Target, a bacterial DUF1828 domain-containing protein: MNANIRNRLNIEIKKAYYVFTRYKSPCTFAILYHEEELHVAKLGEFVRISDHLLKVDDNHYFINFAFTEQNGAFKASQNLILYLDKHFNNRTSCIAVDTFDSTHSSTIVINRLMQILQEIKKDPYSRIEDENILNGLV

Starting binder, a nanobody: QVQLQESGGGLVQPGGSLRLSCAASGSISDVYYVGWYRQPPGKQREWVATIRRDGRLRYADSVKGRFAISRDNAKNTVYLQMNDLKPEDTAVYYCNARQGGRQSWGQGTQVTVSS

Backbone model:
Amino acid sequence: MNANIRNRLNIEIKKAYYVFTRYKSPCTFAILYHEEELHVAKLGEFVRISDHLLKVDDNHYFINFAFTEQNGAFKASQNLILYLDKHFNNRTSCIAVDTFDSTHSSTIVINRLMQILQEIKKDPYSRIEDENILNGLV
Amino acid sequence: QVQLQESGGGLVQPGGSLRLSCAASGSISDVYYVGWYRQPPGKQREWVATIRRDGRLRYADSVKGRFAISRDNAKNTVYLQMNDLKPEDTAVYYCNARQGGRQSWGQGTQVTVSS
């Protein structure tokens, strides 16, 4: 991950923490994996206007589900995967969702989300999971 | 969404054994993984063990080598075999089934390890 993308991710996460601290507005962070290259303009058609997208690389997008608690983020993720499956006529997407904790650095948030994705990919029967899949890992 | 019922708790002496059962009312194959959790007196609930749909097992460090999680798909039941029990294993034990954002908790079964 290059320094420009890391800086943009840090800014997005810090902004979300400020909004939460100031207004108690919930949000949920996620990373989408998609096997084929996915352009941000196309992805934007499948998410809400309030959602913030940041391309991490050709196969990964950071998503801030603004004004959304974790249960709502799971539902939004389910809808997103449905749209992507239909659009690409395949089943190659998965999404890691992280329980919001404003005490975590952006590095911790991104590393946890990537670890969750790695665990989903081992058996992608379920394509959306949170950090509970990491129980028993160091 | 499955409904879960734990059983098999009780009073046991240190060094003893118990086998907990988690019976599901729906198909256990509709869930991605099943876990056991416990809540010791005056403490927060903590993770104990997980069995994933593909058969992978994981354990908390405090129970490794003493506890074994298993699944019987024909009986639609997940088990926790607890051996070499210690007083610190005293807790209410819960099973939890997860699939994406959907989860189910049982009502719990009390395990008390005392002289």

The site initially lay around the target's helical Glu119, Lys122, Asn132 and Ile133 and neighbouring loop residues, including Asp123, Tyr125, Glu129 and Asn135. It offered charged groups, exposed backbone and patches of nonpolar surface. Residues are numbered sequentially along each chain, not by an antibody scheme. All structures and outcomes here were computed rather than measured.

## Variant 1: Gly100 to Ala

Gly100 to Ala appeared to hurt predicted binding severely. In CDR3, the glycine's backbone had hydrogen-bonded to target Glu129. The variant could not be placed reliably, perhaps because this arrangement left little room for a methyl group. The starting sequence remained the working design.

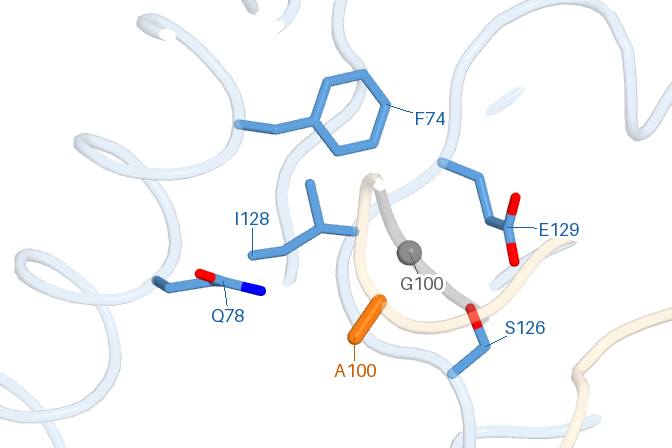
Gly100 to Ala near target Phe74 and Glu129, with the old side chain gray, the new one orange and target residues blue. The close-ups each come from a single predicted structure, whose polar contacts are dashed; the text follows the consensus of the predictions, so the two can differ.

## Variant 2: Arg58 to Trp

The Arg58 to Trp variant was predicted to bind far worse. This CDR2 arginine had formed a salt bridge with target Glu119 and hydrogen bonds to the backbone of Ile133 and Asn135. No dependable pose emerged; a rigid, neutral indole presumably could not serve these scattered acceptors.

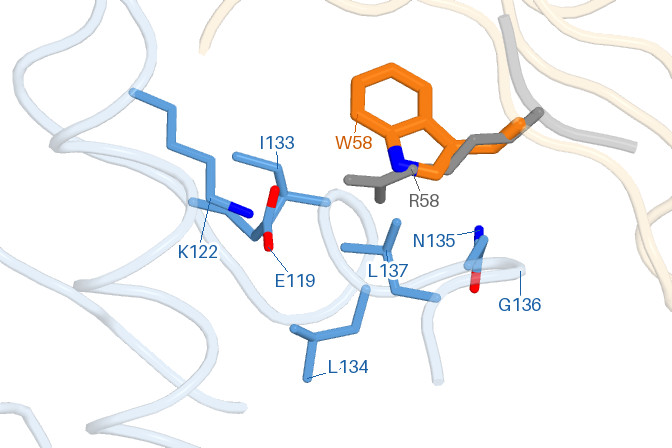
Arg58 to Trp beside target Glu119, Ile133 and Asn135.

## Variant 3: Arg58 to Asp

Arg58 to Asp gave a much looser predicted binder than the working design. Its placement was uncertain, but a short carboxylate could neither donate arginine's hydrogen bonds nor pair with target Glu119. Both substitutions suggested a need for a long, positive donor here, so Arg58 stayed.

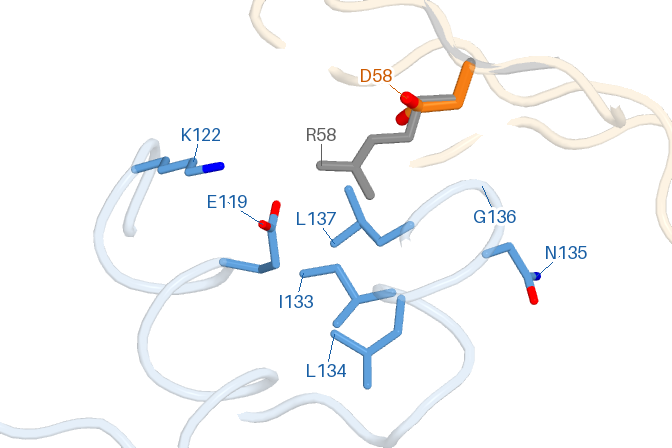
Arg58 to Asp, overlaid on the earlier pose, near target Glu119, Ile133 and Asn135.

## Variant 4: Arg52 to Tyr and Arg56 to Tyr

With Arg52 and Arg56 both changed to Tyr, modelled binding was judged worse. Both CDR2 arginines had formed salt bridges with target Glu119. The complex became uncertain, possibly from losing both pairings at once, though neither change could be blamed individually. The pair was dropped.

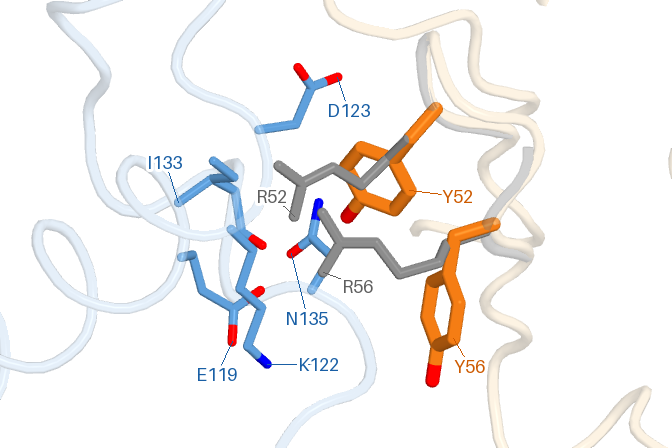
Arg52 to Tyr and Arg56 to Tyr, overlaid on the earlier pose, near target Glu119, Lys122 and Ile133.

## Variant 5: Tyr32 to Leu

Prediction placed Tyr32 to Leu far below the working design. The CDR1 tyrosine had hydrogen-bonded to the backbone of target Asp123 and lain against Tyr125, Ser126, Glu129 and Ile133. Leucine gave no reliable pose, plausibly because it lacked both the hydroxyl and the broad ring.

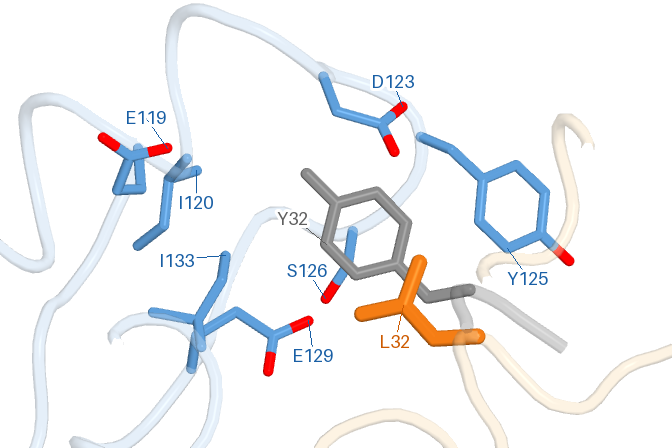
Tyr32 to Leu among target Asp123, Tyr125, Glu129 and Ile133.

## Variant 6: Tyr33 to Arg

The Tyr33 to Arg variant greatly underperformed the working design in predicted binding. This CDR1 ring had rested on target Ile133. A flexible, charged chain may have suited that nonpolar contact poorly, although the model was too uncertain to show it.

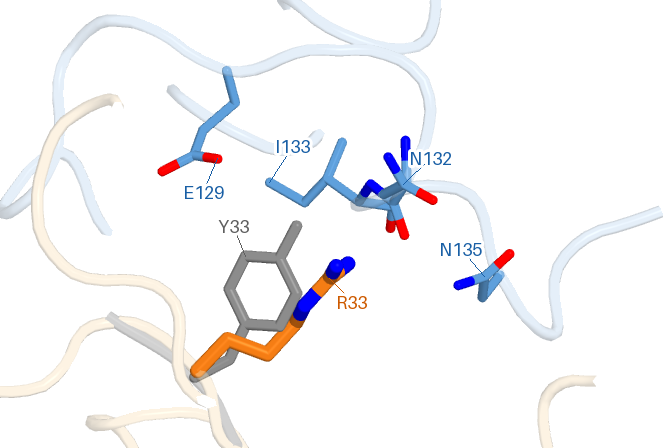
Tyr33 to Arg, overlaid on the earlier pose, near target Asn132 and Ile133.

## Variant 7: Asp54 to Arg and Arg56 to Gln

Asp54 to Arg with Arg56 to Gln seemed to harm modelled binding greatly. These CDR2 residues had sat near like charges, target Asp123 and Lys122 respectively, but Arg56 had also paired with Glu119. No trustworthy pose remained; any relief from repulsion may have been outweighed by the lost salt bridge or the added bulk at 54.

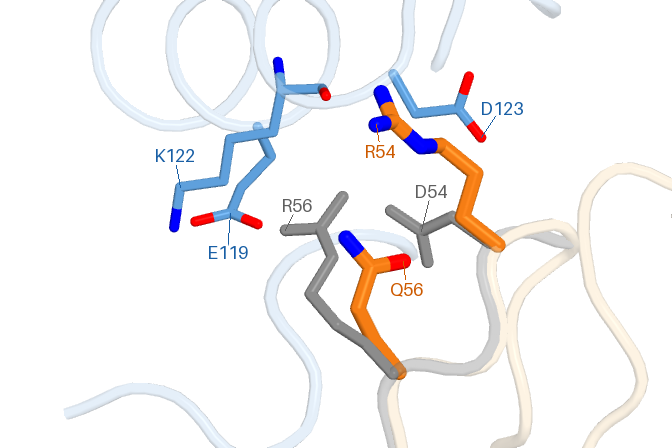
Asp54 to Arg and Arg56 to Gln, overlaid on the earlier pose, near target Glu119, Lys122 and Asp123.

## Variant 8: Tyr33 to Phe

The Tyr33 to Phe variant was expected to bind far worse. Only a hydroxyl was removed, yet the binder could no longer be positioned with confidence. The tyrosine's contact with target Ile133 did not explain this, since phenylalanine retained the ring.

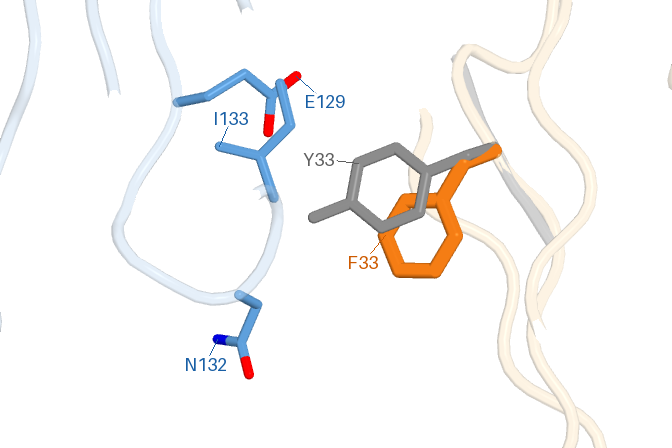
Tyr33 to Phe, overlaid on the earlier pose, near target Glu129, Asn132 and Ile133.

## Variant 9: Tyr33 to Phe and Arg98 to Tyr

Tyr33 to Phe with Arg98 to Tyr made a far looser predicted binder. Arg98, in CDR3, had leaned on target Asn132, and the new pose was unresolved. Phe33 alone had already been very damaging, so this showed only that Tyr98 did not rescue it.

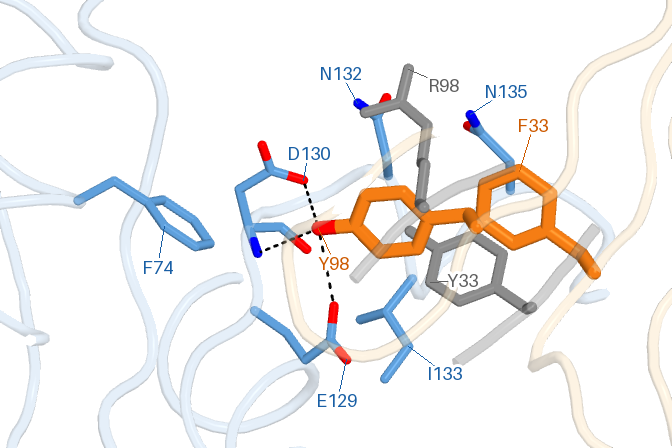
Tyr33 to Phe and Arg98 to Tyr near target Asp130, Asn132 and Ile133.

## Variant 10: Tyr33 to Gln and Gly101 to Arg

Computed binding for Tyr33 to Gln with Gly101 to Arg was judged far worse. The changes removed the ring from target Ile133 and added a long chain where CDR3 had only grazed Phe74. Either could have accounted for the absence of a settled pose.

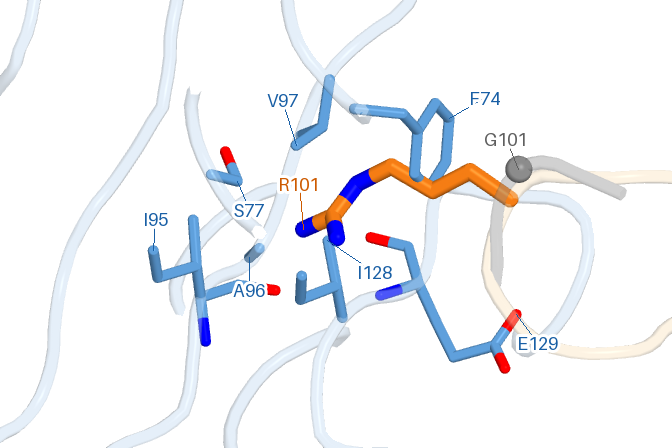
Gly101 to Arg, overlaid on the earlier pose, near target Phe74, Ile128 and Glu129.

## Variant 11: Tyr32 to Phe and Asp54 to Asn

Modelling put Tyr32 to Phe with Asp54 to Asn far below the working design, still the starting sequence. One change removed a hydrogen-bond donor to the backbone of target Asp123, the other a negative charge near that residue. The pose was unreliable. A need for the Tyr32 hydroxyl would fit both this and Leu32, but was not isolated.

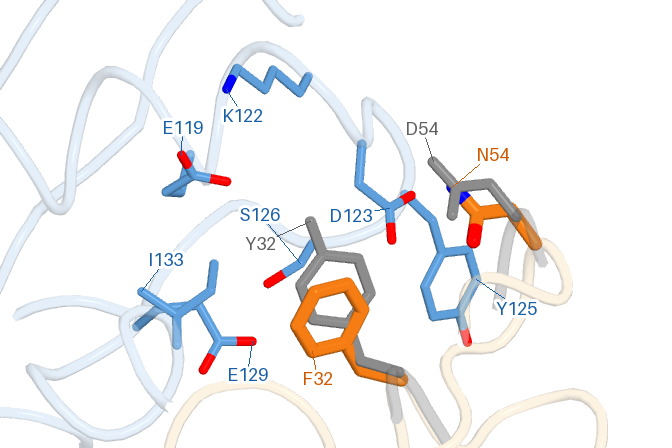
Tyr32 to Phe and Asp54 to Asn near target Asp123, Tyr125 and Glu129.

## Variant 12: Val34 to Thr

The Val34 to Thr variant outperformed the working design in predicted binding. Neither residue at this CDR1 position consistently touched the target, and binder Arg58 lost its hydrogen bond to the backbone of target Asn135. The contacts did not explain the gain, which may have been indirect. Thr34 was carried forward.

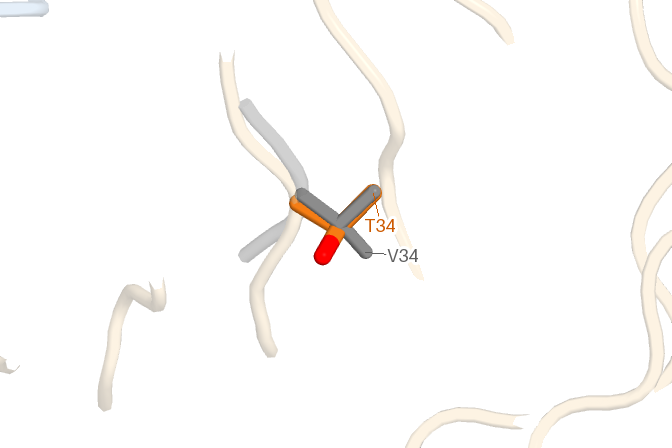
Val34 to Thr, with no target residue close enough to be drawn.

## Variant 13: Gln103 to Arg

Gln103 to Arg appeared to help predicted binding. The CDR3 glutamine had made no lasting contact. Arginine formed salt bridges with target Asp130 and Glu131 and hydrogen-bonded to Thr99, while its backbone bonded to Asn71. Its reach and charge probably suited the adjacent carboxylates.

The pose also shifted. Binder Tyr32 left target Asp123 and Tyr125 to lie against Phe74 and hydrogen-bond to Gln78, and binder Tyr33 gained a hydrogen bond to Asp130. Arg103 joined the working design.

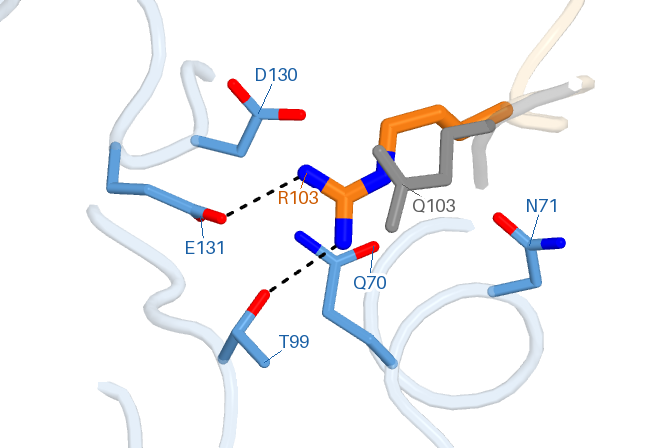
Gln103 to Arg, with the old binder overlaid on the new pose, near target Asn71, Asp130 and Glu131.

## Variant 14: Arg103 to Glu

The Arg103 to Glu variant was predicted to bind worse. Glutamate held none of arginine's contacts, binder Tyr32 returned to target Asp123 and Tyr125, and binder Tyr33 lost its bond to Asp130. The reversal suggested that positive charge at 103 anchored the shifted pose. Arg103 was retained.

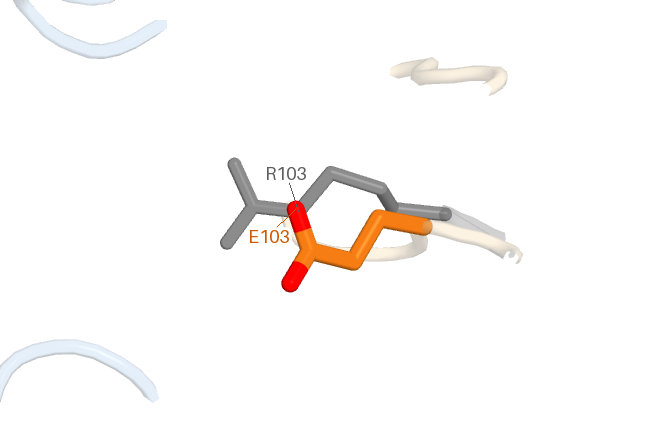
Arg103 to Glu, with the old binder overlaid on the new pose and no target residue close enough to be drawn.

## Variant 15: Asp54 to Ser and Gly100 to Ala

Asp54 to Ser with Gly100 to Ala gave a tighter predicted binder. Serine replaced the like-charge approach to target Asp123 with a hydrogen bond and rested on Tyr125. Where glycine had just brushed target Gln78, alanine nestled against Lys75 and Gln78 and made a backbone-to-backbone hydrogen bond with Lys75.

Elsewhere, binder Tyr37 bonded to target Asn132, Arg58 regained a salt bridge with Glu119, and Arg103 exchanged Thr99 for Gln70. Ala100 had fared badly in the starting design, so the shifted pose may have made room for it. Both changes were kept, with their contributions unseparated.

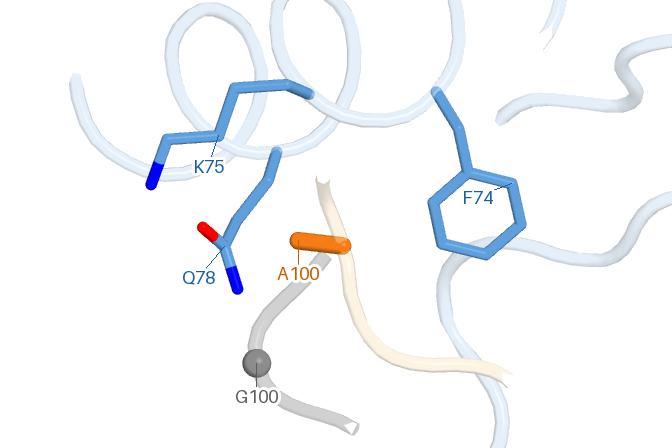
Gly100 to Ala, with the old binder overlaid on the new pose, near target Phe74, Lys75 and Gln78.

## Variant 16: Arg52 to Tyr and Arg102 to Ala

With Arg52 to Tyr and Arg102 to Ala, modelled binding was judged better. Arg52 had by now paired with target Glu129. Tyrosine traded that salt bridge for packing on Glu129, kept the Asn132 hydrogen bond and Ile133 contact, and added a bond to the Ile133 backbone. CDR3 position 102 only skimmed target Asn71 before and after. Binder Arg56 gained a bond to the backbone of target Glu119, while Arg58 lost its salt bridge there.

Unlike in variant 4, Tyr52 entered the shifted pose with Arg56 intact, which may explain the difference. Both changes were kept, though neither was tested alone.

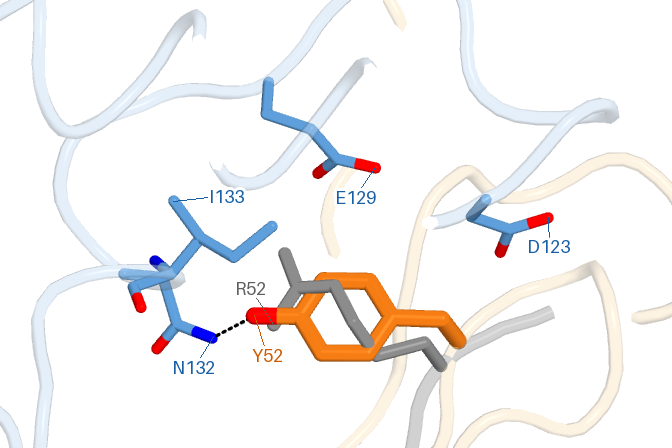
Arg52 to Tyr beside target Glu129, Asn132 and Ile133.

## The final design

The best design overall carried Thr34, Tyr52, Ser54, Ala100, Ala102 and Arg103. It was predicted to bind far better than the start, with a confidently modelled interface.

Final sequence: QVQLQESGGGLVQPGGSLRLSCAASGSISDVYYTGWYRQPPGKQREWVATIYRSGRLRYADSVKGRFAISRDNAKNTVYLQMNDLKPEDTAVYYCNARQAGARSWGQGTQVTVSS

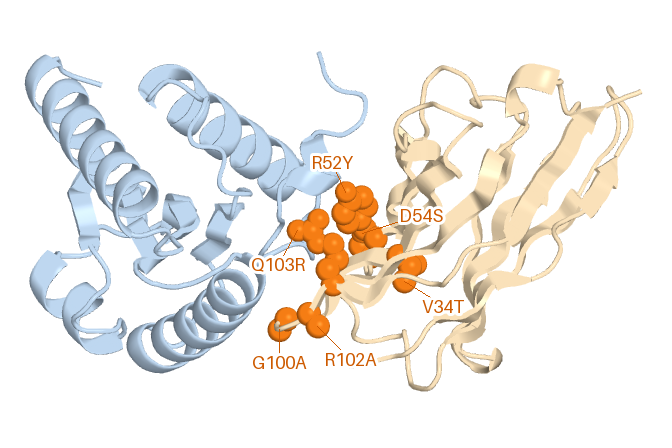
The whole final complex, with the target pale blue, the binder pale orange and side chains that differ from the start as orange spheres.

The predictions favored arginines facing the target's acidic groups: binder Arg103 at Asp130 and Glu131, Arg98 at Asp130, and Arg56 at Glu119. Arg58 supplied hydrogen bonds to the backbone of target Ile133 and Asn135. Tyrosines combined packing with hydrogen bonding: binder Tyr32 at target Phe74 and Gln78, Tyr33 at Asp130 and Asn132, and Tyr52 at Glu129, Asn132 and Ile133. Framework Tyr37 and Trp47 supported the interface around target Asn135.

The favored combination also had a small neutral donor at binder position 54, alanine at 100 and, for unclear reasons, threonine at 34. The predictions argued against acids at 58 or 103 and, in the starting pose, against replacing Tyr32, Tyr33 or Arg58. Ala100 and Tyr52 were favored only alongside other changes in the shifted pose, so neither should be assumed to help alone.